Interviewer: The target is ribonuclease VapC from Actinomycetes: MIALDASVLIAVLRSADPHHDAALGVFERDDEFVAHTLTLAEVLTGAVRTGQDQELVDLFTRLGIQELGRLENEALRLARLRAETPLKLPDCCVLLAAESQLAALATFDARLAATAAGRGVSVIGG

The starting binder is this nanobody: QVQLVESGGGLVQAGGSLRLSCAASGSISSLIVMGWYRQAPGKQRELVAAIRTSRSTKYADSVKGRFTLSRDNAKNTVYLQMNSLKPEDTAVYYCNVGLRDDYWGQGTQVTVSS

In silico complex, binder last:
């Protein structure tokens, strides 16, 4: 299982992104994908503004991306991550998705990658 | 640019089977996910099934257990085996590939008579 950061989703959607080919490689893996609700909302915001939101939701379905719903004690778990790490809350959501699902974490964000690795999470893209 | 060649549609009795195929050519990023949508008259187009280069598949709930999507990566071709067909499966079926730059086939009619 691979928990997805917004940076991976953005990169796969943009052919000119410097991480585009690496992001394609994530989705070529024989694995399942999960993303936190807030991570998906972050990526969807631009598509809503351009009227392309349903198209992008359909693409997430075709890529096999599962939305990670609300977790037990999620607020407290996010607060602990936010307090114990240098991460802002959006990245804490990604890290929580990875830890709660015992998943690898895919990201191109160096701070998130380093923090996840320091907590024993396998990092892709890093 | 991506080109799509669809085949395999037609008329079949309820309970029968059909096999659709779609051969694609284009950039590897366009072919990472391939699949089928369908559109019945007066309805919105809906996803039927999708498959990645890894051969990981996703199915609409309405077709699970009856339809099987497979992929030949060497030929960039997907096959939709449709078994136990019902009148409700009557639609135009469209091959779809792409990420941001969606590519669509011209569509093939599937008609299931009672």

Where do they meet?

Designer: The nanobody covers a hydrophobic patch, including target Leu24, Phe27, Leu59 and Leu63, beside an acidic loop carrying Asp30 and Asp31. Binder Arg52 hydrogen-bonds to the backbone in and around that loop, while binder Tyr37, Asn96 and Asp102 surround target Arg62. Numbering is sequential along each chain, not by an antibody scheme. Every structure and outcome here is computed, with no experimental check.

Interviewer: Does S29R+V33E improve binding?

Designer: No, it is a large predicted regression. In the parent sequence, meaning the best design so far, CDR1 Ser29 rests on target Leu24, and binder Val33 on target Arg62 and Leu63. The variant has no reliable placement. Burying charges against leucines is probably costly, though either swap could be responsible.

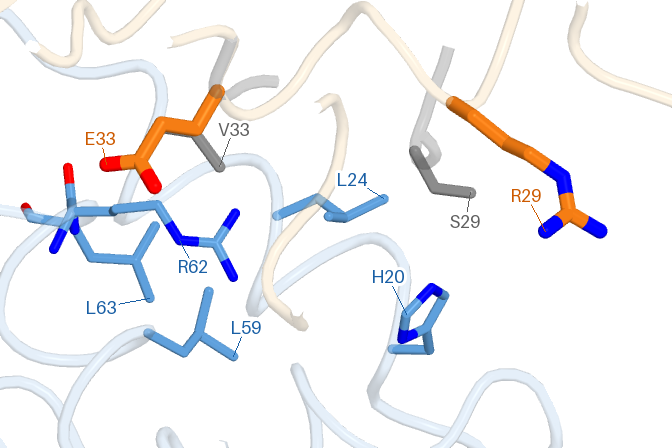
S29R+V33E is overlaid on the parent's pose near target Leu24, Arg62 and Leu63, with old side chains gray, new ones orange and target residues blue. These views use one predicted model apiece and draw its polar contacts as dashes; the discussion ignores those that don't recur across predictions.

Interviewer: Is R52K+S54W predicted to strengthen or weaken binding?

Designer: To weaken it greatly. In CDR2, Arg52 bonds to the backbone of target Phe27, Asp31 and Leu63, and Ser54 lies against target Asp30. No dependable complex emerges. Lysine keeps the charge but lacks arginine's broad array of hydrogen-bond donors, and tryptophan may crowd the loop.

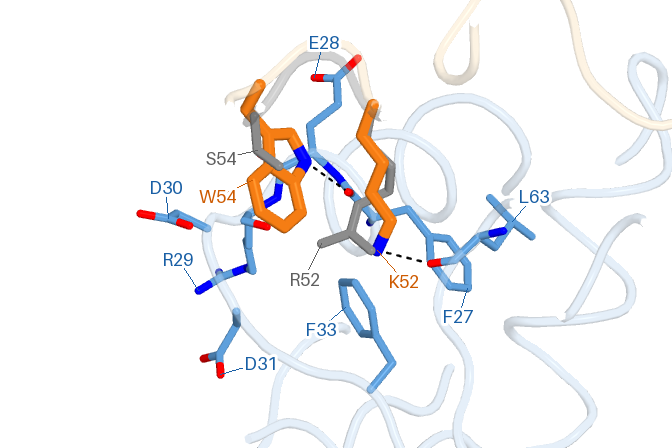
R52K+S54W is shown with target Phe27, Asp30, Asp31 and Leu63.

Interviewer: Tell me what N96P+L99Y does to affinity.

Designer: It sharply lowers predicted affinity. The parent's CDR3 uses Asn96 to hydrogen-bond with target Arg62 and Leu99 to cover target Leu59. The variant's contacts are uncertain, but proline cannot supply that side-chain bond and may distort the backbone, while tyrosine needs more room than leucine.

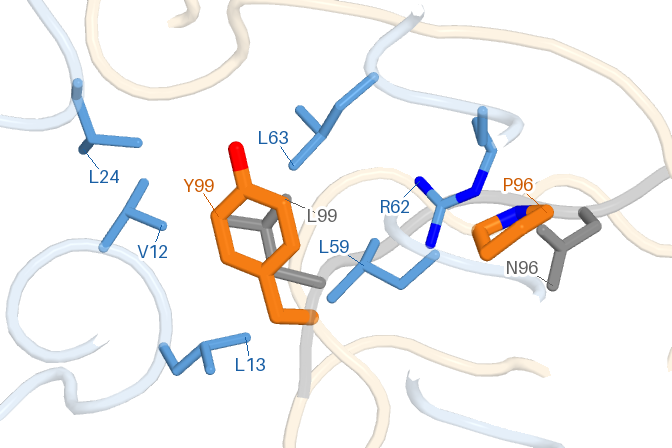
N96P+L99Y is shown with target Leu59, Arg62 and Leu63.

Interviewer: Does V33L+T53Y bind less well than the parent sequence?

Designer: Yes, less well in the prediction. Binder Leu33 touches target Arg62 and Leu63 as valine does, and Tyr53 leans on target Glu28, which threonine only grazes. Binder Leu99 also reaches target Leu63. However, binder Arg52 loses its bond to the target Phe27 backbone, so the added bulk may displace something more valuable than the packing it gains.

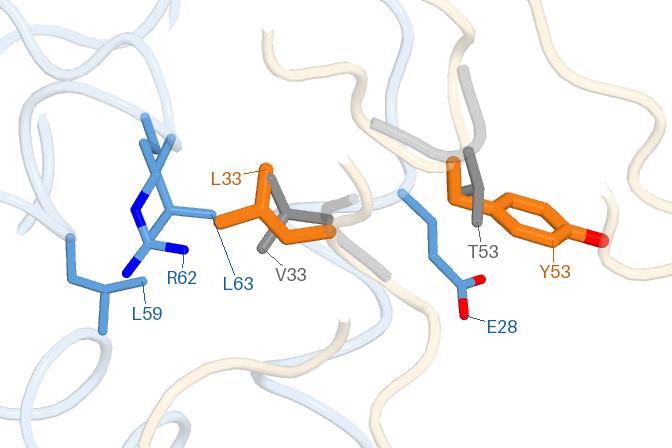
V33L+T53Y is shown with target Glu28, Arg62 and Leu63.

Interviewer: Pick the word for S29D+I32V+R52V: stronger or weaker?

Designer: Much weaker, as modelled, and without a settled placement. Valine at binder position 52 cannot reproduce arginine's bonds to the target backbone. Binder Ile32, which lies across target Leu24, Phe27 and Glu28, is also shortened, and Asp29 brings charge to a position facing Leu24. Each could contribute.

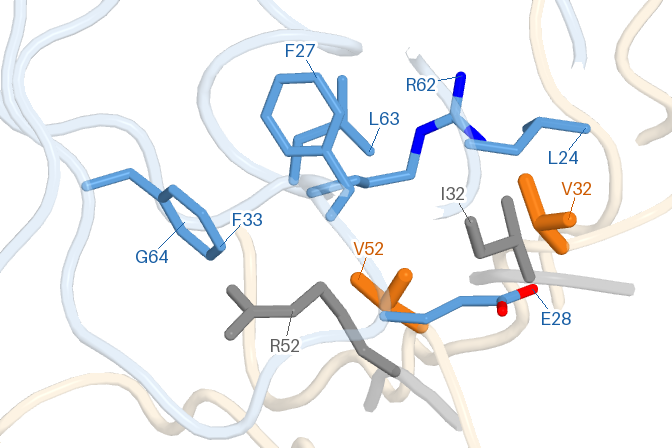
I32V and R52V are shown with target Leu24, Phe27, Phe33 and Leu63.

Interviewer: Is S54T+N96Y an improvement?

Designer: No, predicted binding falls steeply. Threonine adds a methyl group beside target Asp30, and tyrosine replaces the compact amide that bonds to target Arg62. The ring may not fit among the binder residues enclosing that arginine, but there is no trustworthy structure to confirm it.

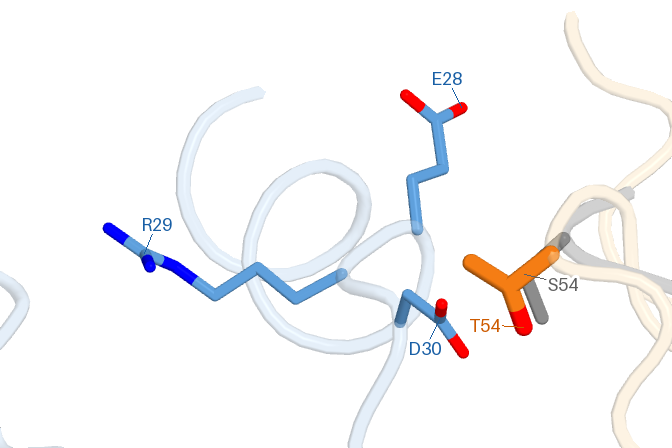
S54T is shown with target Glu28, Arg29 and Asp30.

Interviewer: Should I32L+R100E strengthen or weaken binding?

Designer: It is predicted to strengthen it, and this variant becomes the parent sequence. Binder Leu32 keeps target Leu24 and Phe27 while trading Glu28 for Leu63, a more hydrophobic partner. In CDR3, Arg100's hydrogen bond to target Gln52 gives way to Glu100 bonding with the backbone and side chain of target Ser15. Binder Ser56 also gains a bond to target Asp30. Both swaps look chemically suitable, but their effects cannot be separated.

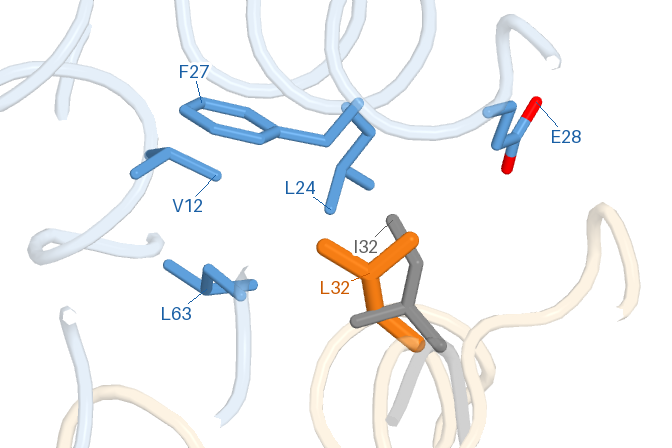
I32L is shown with target Leu24, Phe27, Glu28 and Leu63.

Interviewer: What does R52Y+N96E do to affinity?

Designer: Computed affinity drops heavily, and the binding arrangement becomes uncertain. The parent's Arg52 now bonds to the backbone of target Phe27, Arg29, Asp31 and Leu63, a network tyrosine's hydroxyl cannot match. Binder Glu96 could in principle pair with target Arg62 in place of asparagine's hydrogen bond, but it does not rescue this variant.

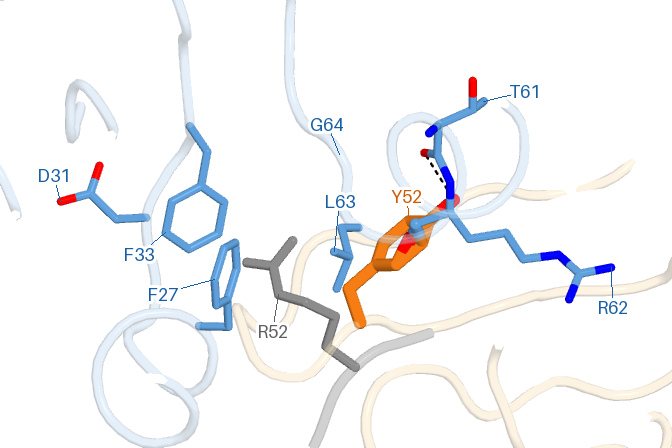
R52Y is shown with target Phe27, Asp31, Phe33 and Leu63.

Interviewer: Does I28T+S56R bind less well than its parent?

Designer: No, it is predicted to bind better, and both swaps carry forward. Where binder Ser56 offers a hydrogen bond to target Asp30, Arg56 stretches along Asp30 and Asp31, bonds to their backbone, and forms salt bridges with Asp30 and Glu32. A long, positive side chain suits this acidic stretch, apparently outweighing lost contacts from binder Arg52, Ser54 and Glu100. Position 28 has no steady target contact either way, so Arg56 is the likelier cause, though it is not tested alone.

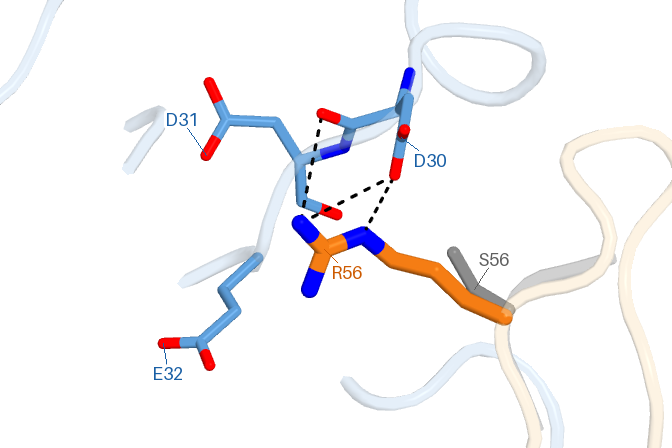
S56R is shown with target Asp30, Asp31 and Glu32.

Interviewer: Stronger or weaker for L32Y+D102R?

Designer: Far weaker, by prediction. Binder Tyr32 leaves target Leu24, Phe27 and Leu63 for Glu28. At binder position 102, the salt bridge to target Arg62 becomes a close encounter between positive charges. Binder Arg102 and Tyr37 both pick up target Asp58, but that seems poor compensation for repulsion and lost hydrophobic contact.

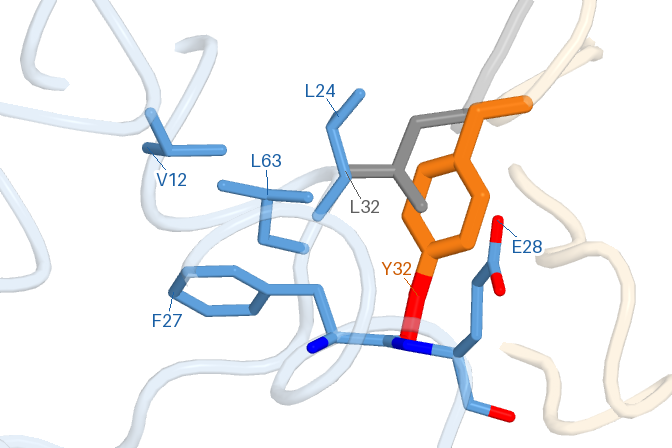
L32Y is shown with target Leu24, Phe27, Glu28 and Leu63.

Interviewer: Does L32I+T53S+L99G represent an improvement?

Designer: Yes, a predicted improvement, making it the new parent sequence. The restored binder Ile32 now nestles against target Val12 and Leu63. Ser53, like threonine, only brushes target Glu28, and Gly99 gives up leucine's packing against target Leu59. Meanwhile, binder Ser30 bonds to target His20, and binder Arg52 and Ser54 regain the target's Arg29 backbone and Asp30, respectively. Smaller side chains may let the nanobody settle differently, although the contacts do not single out a swap.

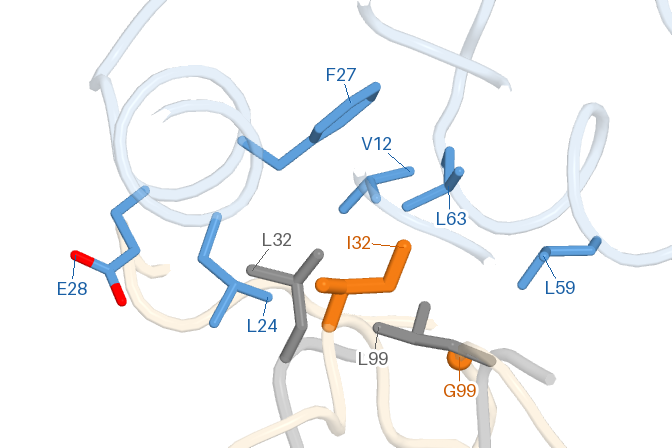
L32I and L99G are shown with target Val12, Leu59 and Leu63.

Interviewer: Is R52Y+N96S+D102L expected to strengthen or weaken binding?

Designer: It is expected to weaken it severely, with no convincing docking. Binder Arg52's backbone bonds are removed along with Asp102's salt bridge to target Arg62, and serine may be too short to replace Asn96's bond to that arginine. Both polar anchoring regions are altered together.

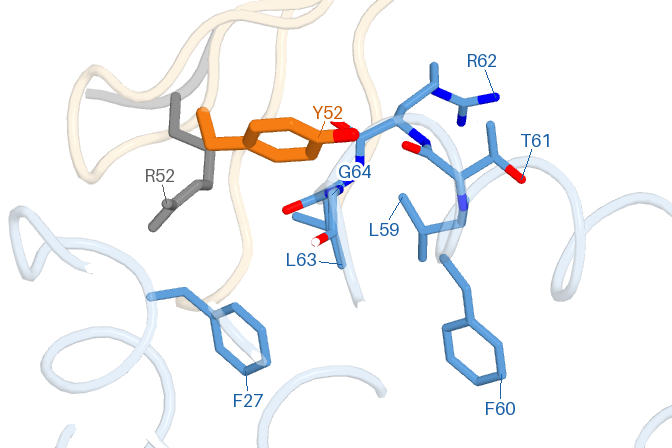
R52Y is overlaid on the parent's pose near target Phe27, Arg62 and Leu63.

Interviewer: Tell me how I32V+R52K affects affinity.

Designer: It lowers modelled affinity greatly, leaving the placement unresolved. Both swaps are conservative, yet valine has less reach toward target Val12 and Leu63, and lysine lacks the flat guanidinium group that bonds to the target backbone. With the earlier lysine variant, this suggests that charge alone is insufficient at binder position 52.

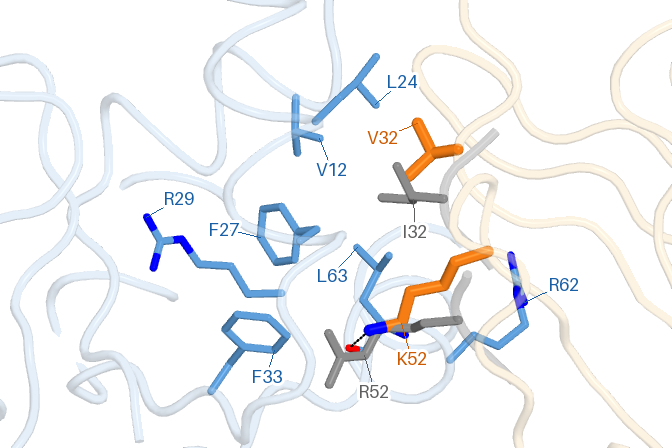
I32V+R52K is shown with target Val12, Phe27, Arg29 and Leu63.

Interviewer: Does S29N+I32P+R52G bind less well than the parent sequence?

Designer: Yes, far less well in the prediction, and no clear binding mode appears. Glycine removes binder Arg52's hydrogen bonds and its packing against target Phe33 and Leu63. Proline may bend CDR1 where Ile32 meets the hydrophobic patch. Binder Ser29 only skims target Leu24, so that swap may matter less.

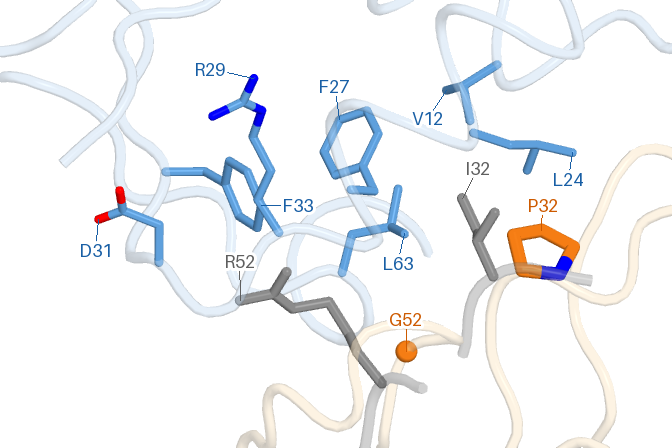
I32P and R52G are shown with target Val12, Phe27, Phe33 and Leu63.

Interviewer: Which word fits S30G+N96E+G99T, stronger or weaker?

Designer: Weaker, by a wide predicted margin. Binder Glu96 forms a salt bridge with target Arg62 and Thr99 meets target Leu59, both apparently useful. But Gly30 loses serine's bond to target His20, and binder Ile32 shifts from target Val12 to Leu24 and Phe27. The overall fit may suffer, so a new salt bridge is no guarantee of a gain.

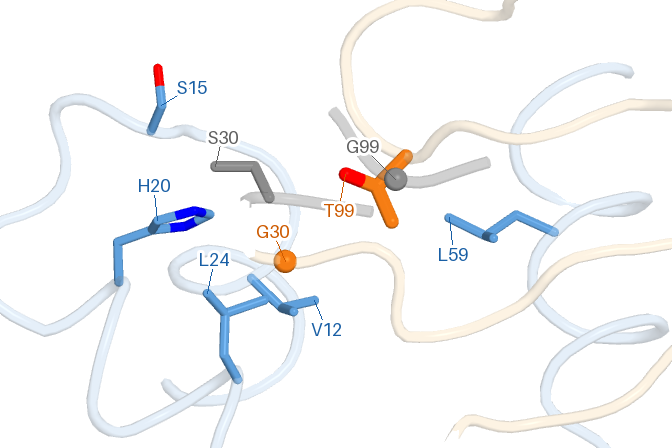
S30G and G99T are shown with target His20, Leu24 and Leu59.

Interviewer: Does G98M+G99H improve binding?

Designer: No, it is a large computed regression. Both CDR3 glycines sit lightly against the target. Met98 gains packing with target Leu59, while His99 finds no steady partner. Elsewhere, binder Ser30, Ile32 and Arg52 lose their contacts with target His20, Val12 and the Phe27 backbone, respectively. Bulk here may push the other loops out of position.

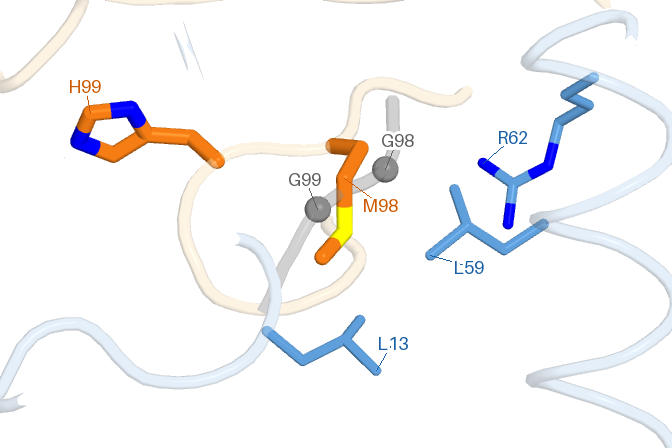
G98M+G99H is shown with target Leu13, Leu59 and Arg62.

Interviewer: Is I32Y+V33T+D102Y predicted to strengthen or weaken binding?

Designer: To weaken it markedly, with no reliable view of the new contacts. Binder Tyr32 may be too large for the space by target Val12 and Leu63, Thr33 adds polarity beside Leu63, and Tyr102 cannot keep the salt bridge with target Arg62.

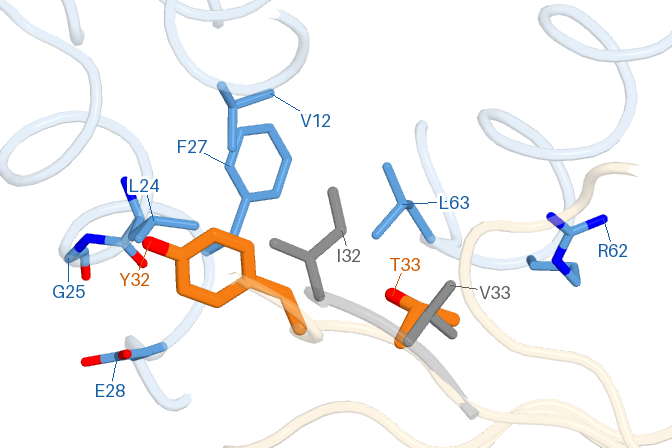
I32Y and V33T are overlaid on the parent's pose near target Val12, Arg62 and Leu63.

Interviewer: Which design is best overall?

Designer: The one carrying I28T+T53S+S56R+L99G+R100E, with position 32 back to isoleucine. It is predicted to bind far better than the start, with a confidently modelled interface.

Its sequence is: QVQLVESGGGLVQAGGSLRLSCAASGSTSSLIVMGWYRQAPGKQRELVAAIRSSRRTKYADSVKGRFTLSRDNAKNTVYLQMNSLKPEDTAVYYCNVGGEDDYWGQGTQVTVSS

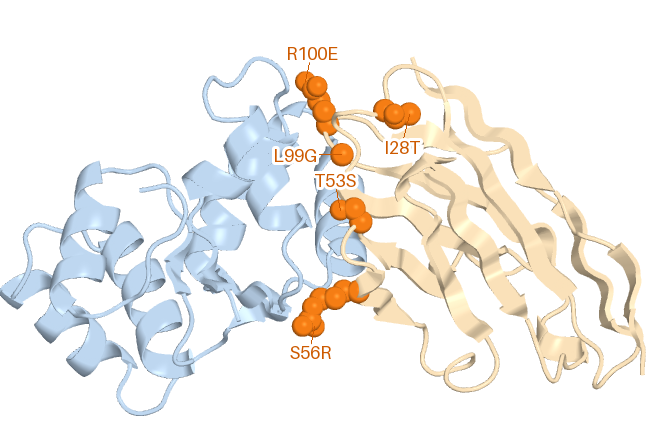
The final complex shows the target in pale blue and the binder in pale orange, with side chains that differ from the start as orange spheres.

Interviewer: What does this target want from a binder?

Designer: The predictions favor arginine at binder position 52 for the target's exposed backbone, and at 56 for its acidic loop. They favor enclosing target Arg62, with hydrogen bonds from binder Tyr37 and Asn96, a salt bridge from Asp102, and packing from Val33, Leu47 and Ala50. Isoleucine or leucine at binder position 32 suits the hydrophobic patch, while binder Ser30 and Glu100 supply polar partners for target His20 and Ser15.

They disfavor variants that replace binder Arg52, Asn96 or Asp102, put tyrosine at 32, make 33 larger or polar, or fill both glycine positions, 98 and 99, with bulky side chains. Because the swaps all come in combinations, each of these preferences remains an inference.